Researcher: This site sets a greasy helix face beside a loop rich in charges and backbone groups, so a binder meets two kinds of chemistry at once. The target is a MarR family DNA-binding transcriptional regulator from Streptosporangiales.

Its sequence is: METRWLDDDEQRTWRAYLWTTRLLGDALDRQLQHDAGMPYTYYMILATLSEVPDRRMSMTDLAAQVYSSLSRLSHAVARLEERGWVRRSPHPDNRRVTMAELTGDGFAALAQAAPAHVEEVRRRLFDPLTGEQVAQLHGILRALWKGLDPEPGGAYPGVFGPEA

The starting minibinder, 73 residues long, is: GLSPAERRLYERMKRVYAKQIEEAAELIRKAREAGDEEAVQIYKNFFRNMMRYFTGNARVAQALLEEAEKLAQ

A model of the two together, with the target as the first chain:
């Protein structure tokens, strides 16, 4: 069985994807640290919690949602607790499950950080693209998401919506 | 006003995001009591945009913000 090596176009596309996503991630993280005094990881945790009913979810679900190990997430949440932005508590129906909850101060911190962050996302990602390219990118990401199958049938509902 | 479909979406989102609406109202109320009008606008604009994202509908998002402002009285 021979290796299915990438062809020239595939290699160029793969390398472009890796470097572009790294550069974008670095730019967004630097912007948040400079403007809001928090790393991108903290912002994503706060934003994720703000999007769910009751503004809490299990640590396991949160780690999955933000693509973190449970260990790395636990460390970040401890720092967010020190800031008073998140708190942890046992699940009321299953004490072995730890819940993370966004506090009112955490919601305020997110709300204050969001305008400059959204402007940076617009500048870095959307301003260089046409509306057609944005639609093409969304379709490409949906296809890749399906192939990665992070949960059975379980795209995060607000990201891709129902399949056409 | 809201269309019938928009009214149904508003009523559903009002129930689903009741906690977020109440907490936004509390932040707006506290900012008003402090005389911090810049913070009031930050919280209002952030909440409206968040609801627009969740509902896919700017008119419903505005209605949800108005609900939060009513509670902030």
């Amino acid at each position: 069985m021979e290796t299915r090596w990438l062809d020239d176009d595939e290699q160029r596309t793969w390398r472009a994807y890796l470097w572009t996503t790294r550069l974008l991630g670095d730019a967004l993280d630097r912007q948040l640290q400079h403007d809001a005094g928090m790393p991108y990881t903290y912002y994503m945790i706060l934003a994720t919690l703000s999007e769910v009913p009751d503004r809490r979810m299990s640590m396991t679900d949160l780690a999955a949602q933000v693509y973190s190990s449970l260990s790395r997430l636990s460390h970040a949440v401890a720092r967010l607790e020190e800031r008073g932005w998140v708190r942890r508590s046992p699940h009321p129906d299953n004490r072995r499950v730890t819940m993370a909850e966004l506090t009112g101060d955490g919601f305020a911190a997110l709300a204050q950080a969001a305008p400059a962050h959204v402007e940076e996302v617009r500048r870095r990602l959307f301003d260089p693209l046409t509306g057609e390219q944005v639609a093409q990118l969304h379709g490409i990401l949906r296809a890749l998401w399906k192939g990665l199958d992070p949960e059975p049938g379980g795209a995060y509902p607000g990201v891709f919506g129902p399949e056409a | 006003g809201l269309s019938p479909a928009e009214r149904r979406l508003y009523e559903r989102m009002k129930r689903v995001y009741a906690k977020q609406i109440e907490e936004a109202a509390e932040l707006i109320r506290k900012a008003r009591e402090a005389g911090d009008e810049e913070a009031v606008q930050i919280y209002k604009n952030f909440f409206r945009n968040m609801m627009r994202y969740f509902t896919g509908n700017a008119r419903v998002a505005q209605a949800l913000l108005e609900e939060a402002e009513k509670l902030a009285q």

Modeller: All structures and binding effects here are computed, not measured. Each candidate edits the best binder so far, the reference, and is compared with it.

Researcher: Binder Gln20, in helix 1, hydrogen-bonds to the backbone of target Ser50 and Val52 and leans on Arg55. Binder Tyr43, in helix 2, covers target Ala108 and Ala111 and hydrogen-bonds to Gln112. Would you expect Gln20→Met + Tyr43→Ser to help engagement?

Modeller: No, it should hinder engagement severely. No reliable bound arrangement emerges. Methionine cannot replace the amide's hydrogen bonds, and serine lacks the ring's reach, so either loss could be responsible.

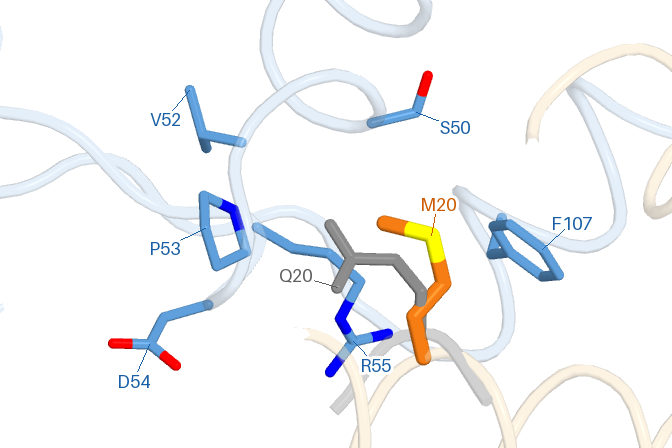
Gln20→Met, with the old side chain gray, the new one orange, and target residues including Ser50, Val52 and Arg55 blue. In every panel, a dashed line is a polar contact in that particular model; the text counts only contacts that most of the models share.

Researcher: Binder Ala24 grazes target Phe107, while Phe46, in binder helix 2, nestles against target Phe107, Leu110, Ala111 and Ala114. Should Ala24→Met + Phe46→Arg go into affinity maturation?

Modeller: No; predicted binding falls sharply, and the binder's placement becomes uncertain. Burying a charge in that nonpolar patch is probably costly, though the larger methionine may contribute.

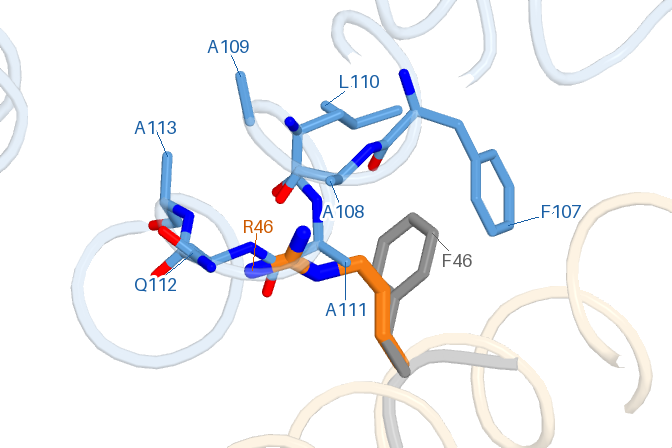
Phe46→Arg, laid onto the reference's pose, beside target Phe107, Leu110 and Ala111.

Researcher: In binder helix 1, Val16 touches target Pro53, and Glu23 forms a salt bridge with target Arg55. With Val16→Lys + Glu23→Val, does the binder hold on any differently?

Modeller: Yes, it is predicted to hold on far better, and this becomes the reference. Lys16 still meets target Pro53, while Val23 lies against both target Arg55 and Phe107. Extending the nonpolar contact may outweigh the salt bridge, but neither edit is isolated.

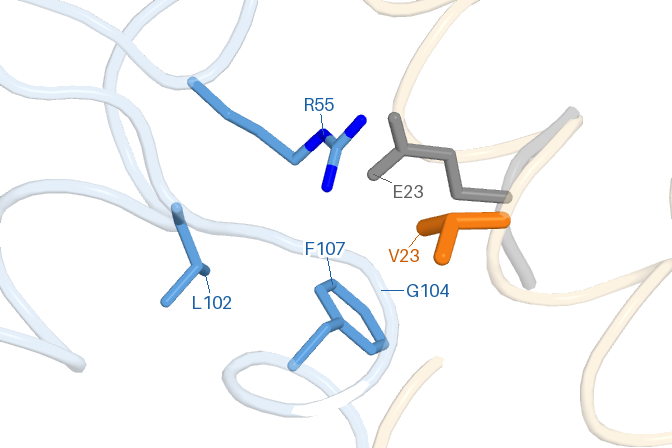
Glu23→Val beside target Arg55 and Phe107.

Researcher: Binder Phe46 spans the target patch from Phe107 to Ala114. In which direction does Phe46→Val push binding?

Modeller: Steeply downward, in the prediction. Valine reaches only target Ala111, suggesting that hydrophobicity is insufficient without the size to cover the patch.

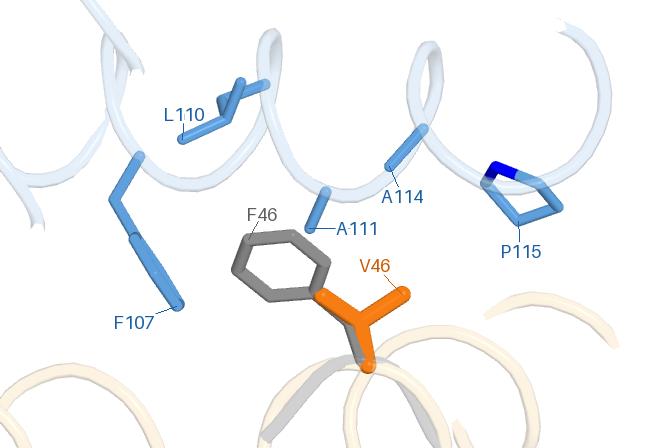
Phe46→Val beside target Phe107, Leu110, Ala111 and Ala114.

Researcher: Binder Lys19, in helix 1, rests against target Asp54 and pairs with its charge. Would you expect Lys19→Met to help?

Modeller: No, modelled engagement seems unaffected, so the reference stays. Methionine still touches Asp54 without the salt bridge, which suggests that this charge pair adds little.

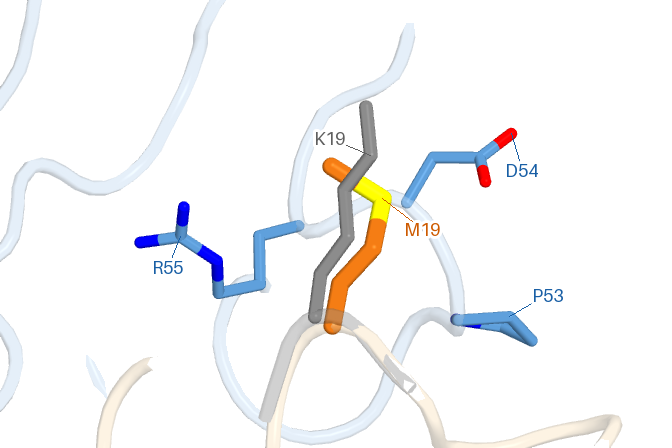
Lys19→Met beside target Pro53, Asp54 and Arg55.

Researcher: Should Lys19→Ser, replacing that same partner of target Asp54, go into affinity maturation?

Modeller: Yes; it boosts predicted binding greatly and joins the reference. Serine keeps contact with Asp54 and hydrogen-bonds to target Arg55, although binder Tyr17 loses touch with target Pro53. A short-range hydrogen bond to the loop may be worth more than a flexible lysine's salt bridge.

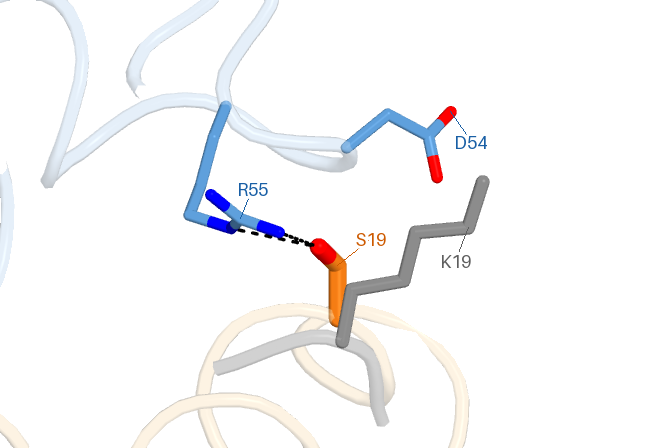
Lys19→Ser beside target Asp54 and Arg55.

Researcher: Binder Val23 touches target Arg55 and Phe107, and Met50, in binder helix 2, also meets Phe107. Does swapping in Val23→Met + Met50→Tyr change the hold?

Modeller: Yes, the binder is predicted to lose much of its hold. Yet Met23 adds target Gly104, and Tyr50 keeps Phe107 while hydrogen-bonding to target Ser50 and the Glu51 backbone. These contacts don't explain the loss; crowding by either larger side chain is one possibility.

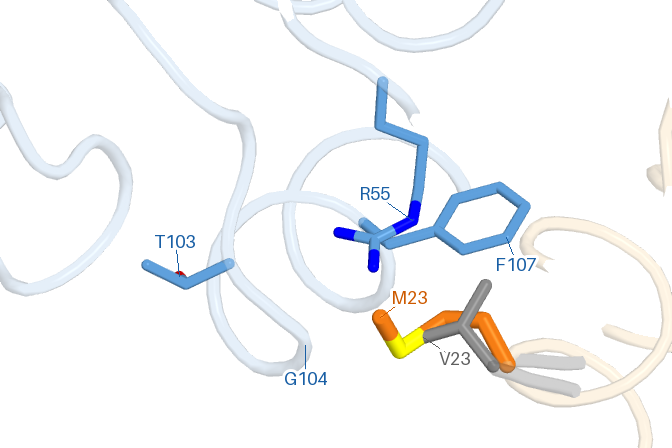
Val23→Met beside target Arg55, Gly104 and Phe107.

Researcher: Binder Tyr43 lies over target Ala108 and Ala111 and hydrogen-bonds to Gln112. Which way does Tyr43→Ser alone push binding?

Modeller: Far downward, as computed. Serine makes no lasting target contact, and binder Ile42 loses target Gln112, though binder Ala24 gains target Phe107. The small alanines probably need a large ring to reach and cover them.

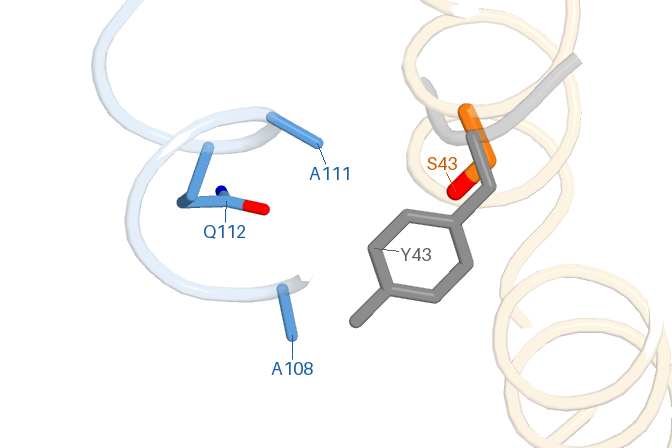
Tyr43→Ser beside target Ala108, Ala111 and Gln112.

Researcher: In binder helix 2, Met50 meets target Phe107 and Phe54 meets target Glu51. Would you expect Met50→Leu + Phe54→Leu to help engagement?

Modeller: Yes, it is predicted to help, and both edits enter the reference. The leucines keep those partners, while binder Tyr17 regains target Pro53 and binder Tyr53 reaches target Glu51. Compact side chains may let their neighbours settle closer, though the credit belongs to the pair.

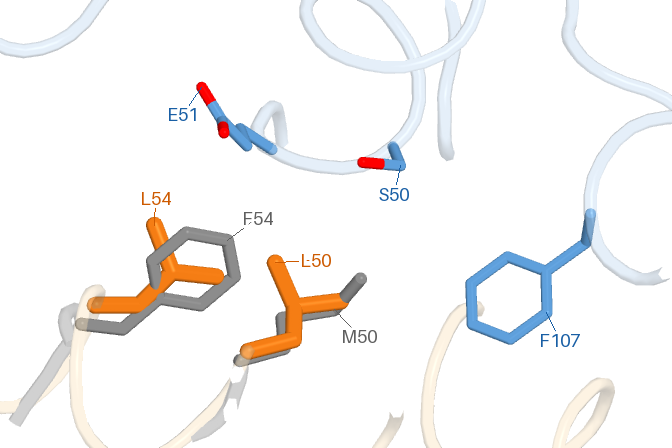
Met50→Leu + Phe54→Leu beside target Ser50, Glu51 and Phe107.

Researcher: Binder Leu54 now sits against target Glu51. Should Leu54→Tyr go into affinity maturation?

Modeller: No; it seems to undermine predicted binding. Tyrosine keeps Glu51 and adds target Pro157, but binder Tyr17 and Tyr53 lose the contacts they just gained. An aromatic ring here may prop them away from the target.

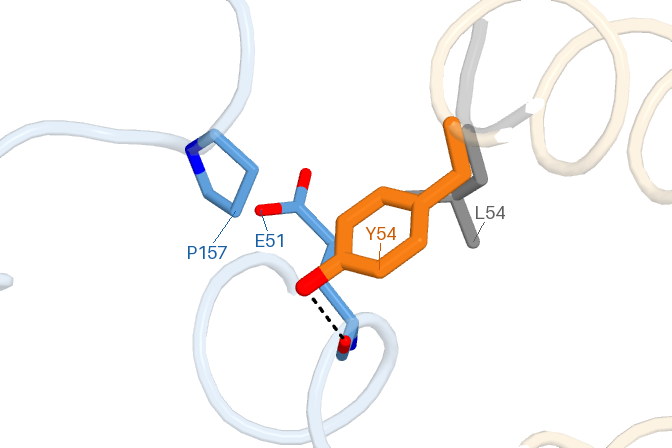
Leu54→Tyr beside target Glu51 and Pro157.

Researcher: Binder Ser19 touches target Asp54 and hydrogen-bonds to Arg55, and binder Leu50 touches target Phe107. With Ser19→Trp + Leu50→Lys, is the hold any different?

Modeller: Not really; the predicted hold is about the same, and the reference stands. Trp19 hydrogen-bonds to the backbone of target Val52 and Pro53 and spreads over Ser50, Arg55, Leu102 and Phe107. Binder Lys50 trades Phe107 for a salt bridge with target Glu51. Binder Gln20 gains Phe107, but it and Val23 lose Arg55. Gains and losses may cancel.

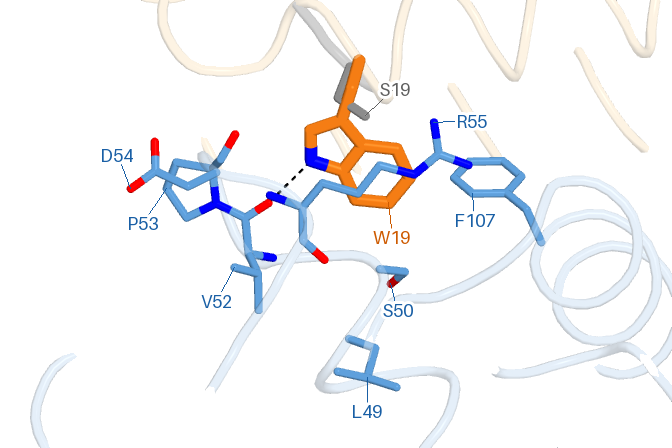
Ser19→Trp beside target Val52, Pro53, Arg55 and Phe107.

Researcher: Binder Asn45, in helix 2, and Lys70, in helix 3, have no persistent target partners. Where does Asn45→Asp + Lys70→Arg push binding?

Modeller: Nowhere; predicted binding stays put, as does the reference. Neither replacement engages the target, which probably explains the tolerance.

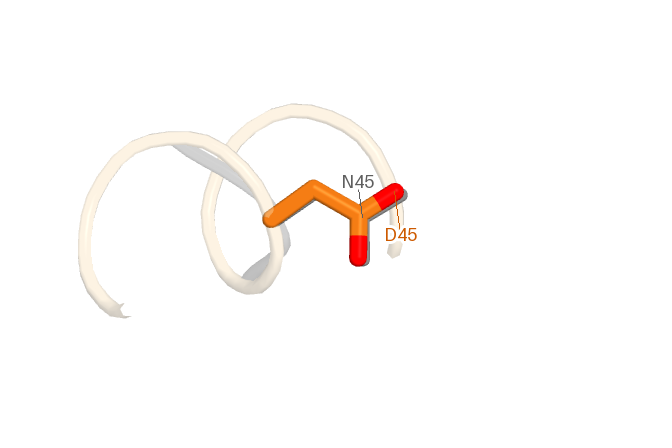
Asn45→Asp, with no target residue close enough to draw.

Researcher: Binder Ile42, in helix 2, adjoins target Ala111 and Gln112. Would you expect Ile42→Phe to help?

Modeller: No, it is expected to hinder engagement. The ring gives up both partners and only brushes target Pro115, so it may be too bulky to sit where isoleucine does.

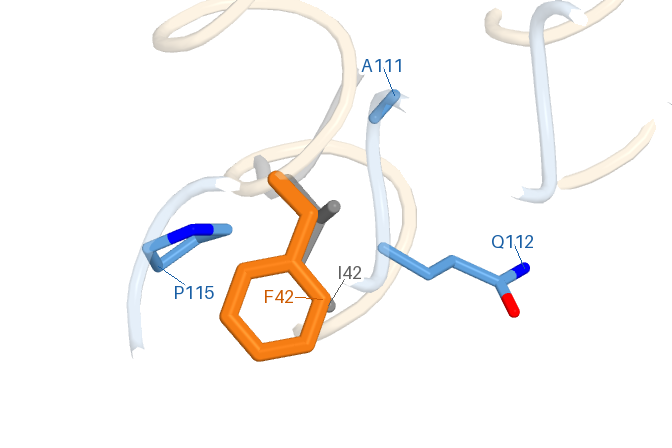
Ile42→Phe beside target Ala111, Gln112 and Pro115.

Researcher: Binder Lys16 touches target Pro53, and binder Phe46 covers the nonpolar patch around target Leu110. Should Lys16→Trp + Phe46→Ile go into affinity maturation?

Modeller: No; it badly undermines predicted binding, leaving no trustworthy pose. Isoleucine may fall short of the patch much as valine does, but the tryptophan's share is unknown.

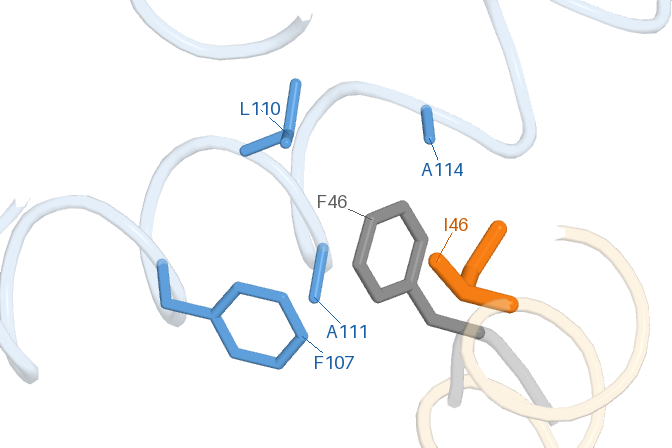
Phe46→Ile beside target Phe107, Leu110, Ala111 and Ala114.

Researcher: If Phe46→Met alone replaces the ring against target Phe107, Leu110, Ala111 and Ala114, does the hold change?

Modeller: Yes, this candidate loses hold in the prediction. Methionine keeps Leu110 and Ala111 but misses Phe107 and Ala114. A flexible chain apparently replaces only part of a broad aromatic face.

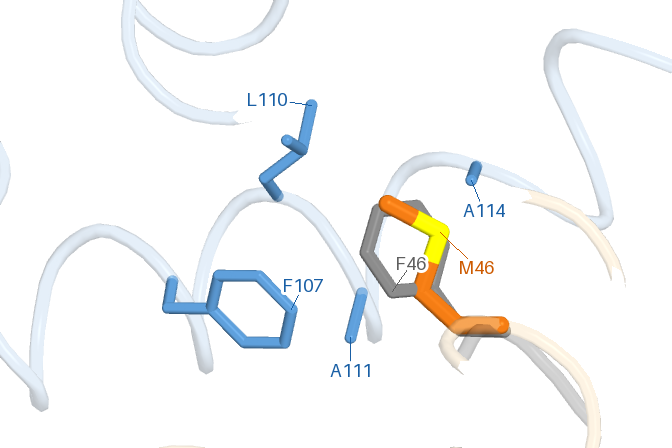
Phe46→Met beside target Phe107, Leu110, Ala111 and Ala114.

Researcher: Returning to binder Ile42, against target Ala111 and Gln112, in which direction does Ile42→Asn push binding?

Modeller: Computed binding stays about level, so the reference keeps isoleucine. Asparagine hydrogen-bonds to the backbone of target Ala111, which may compensate for the lost nonpolar contact at a similar size.

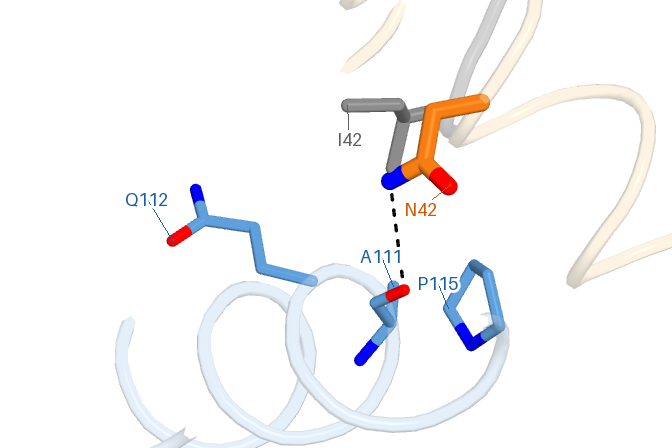
Ile42→Asn beside target Ala111, Gln112 and Pro115.

Researcher: Binder Lys16 lies alongside target Pro53. Would you expect Lys16→Leu to help engagement?

Modeller: No, modelled engagement seems unaffected, and lysine stays. Leucine also touches Pro53, and binder Tyr17 gains target Val52. The charge at position 16 therefore seems dispensable, hinting that Val23 drives the earlier paired gain, without proving it.

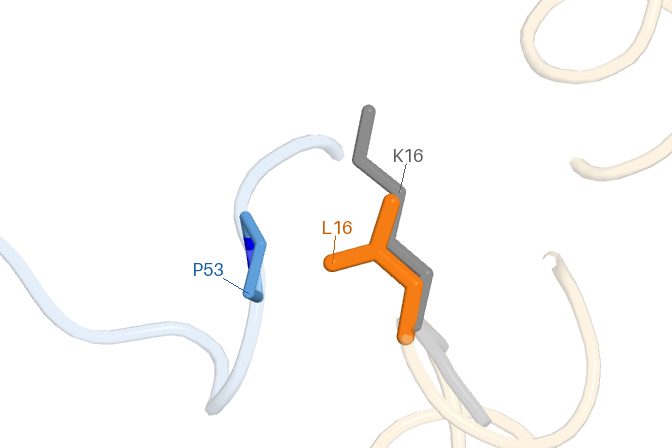
Lys16→Leu beside target Pro53.

Researcher: Which candidate ranks best overall?

Modeller: The one carrying Val16→Lys + Lys19→Ser + Glu23→Val + Met50→Leu + Phe54→Leu. It is predicted to bind far better than the start, with a confidently modelled interface.

Its sequence is: GLSPAERRLYERMKRKYASQIEVAAELIRKAREAGDEEAVQIYKNFFRNLMRYLTGNARVAQALLEEAEKLAQ

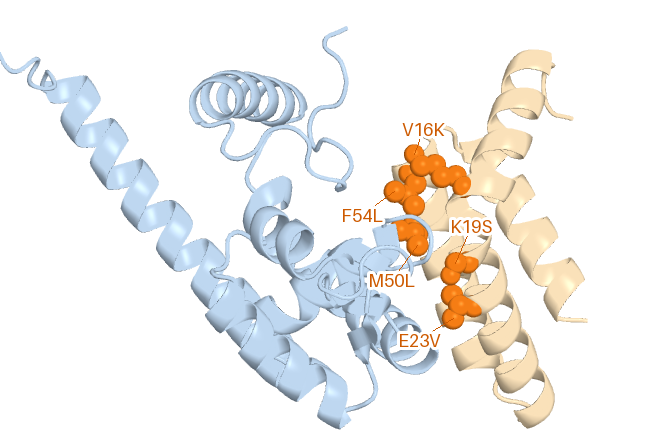
The whole final complex, with the target pale blue, the binder pale orange, and side chains that differ from the start as orange spheres.

Researcher: What does this target want from a binder?

Modeller: Against the target helix, the predictions favor two binder aromatics: Phe46 spanning target Phe107, Leu110, Ala111 and Ala114, and Tyr43 covering target Ala108 and Ala111 while bonding to Gln112. Around target Phe107, they favor aliphatic side chains, with binder Val23 and Leu50 joining the unvaried Leu27.

Along the target loop, they favor hydrogen bonding, from binder Ser19 to target Arg55 and probably from binder Gln20 to the backbone, although Gln20 is never edited alone. Beside target Glu51, they favor leucine at binder position 54. Binder position 16 accepts lysine or leucine, and position 42 isoleucine or asparagine.

They argue against giving up the ring at binder position 43 or 46, adding one at 42 or 54, or enlarging 23 and 50 together. Neither a salt bridge nor extra contacts guarantee better predicted binding.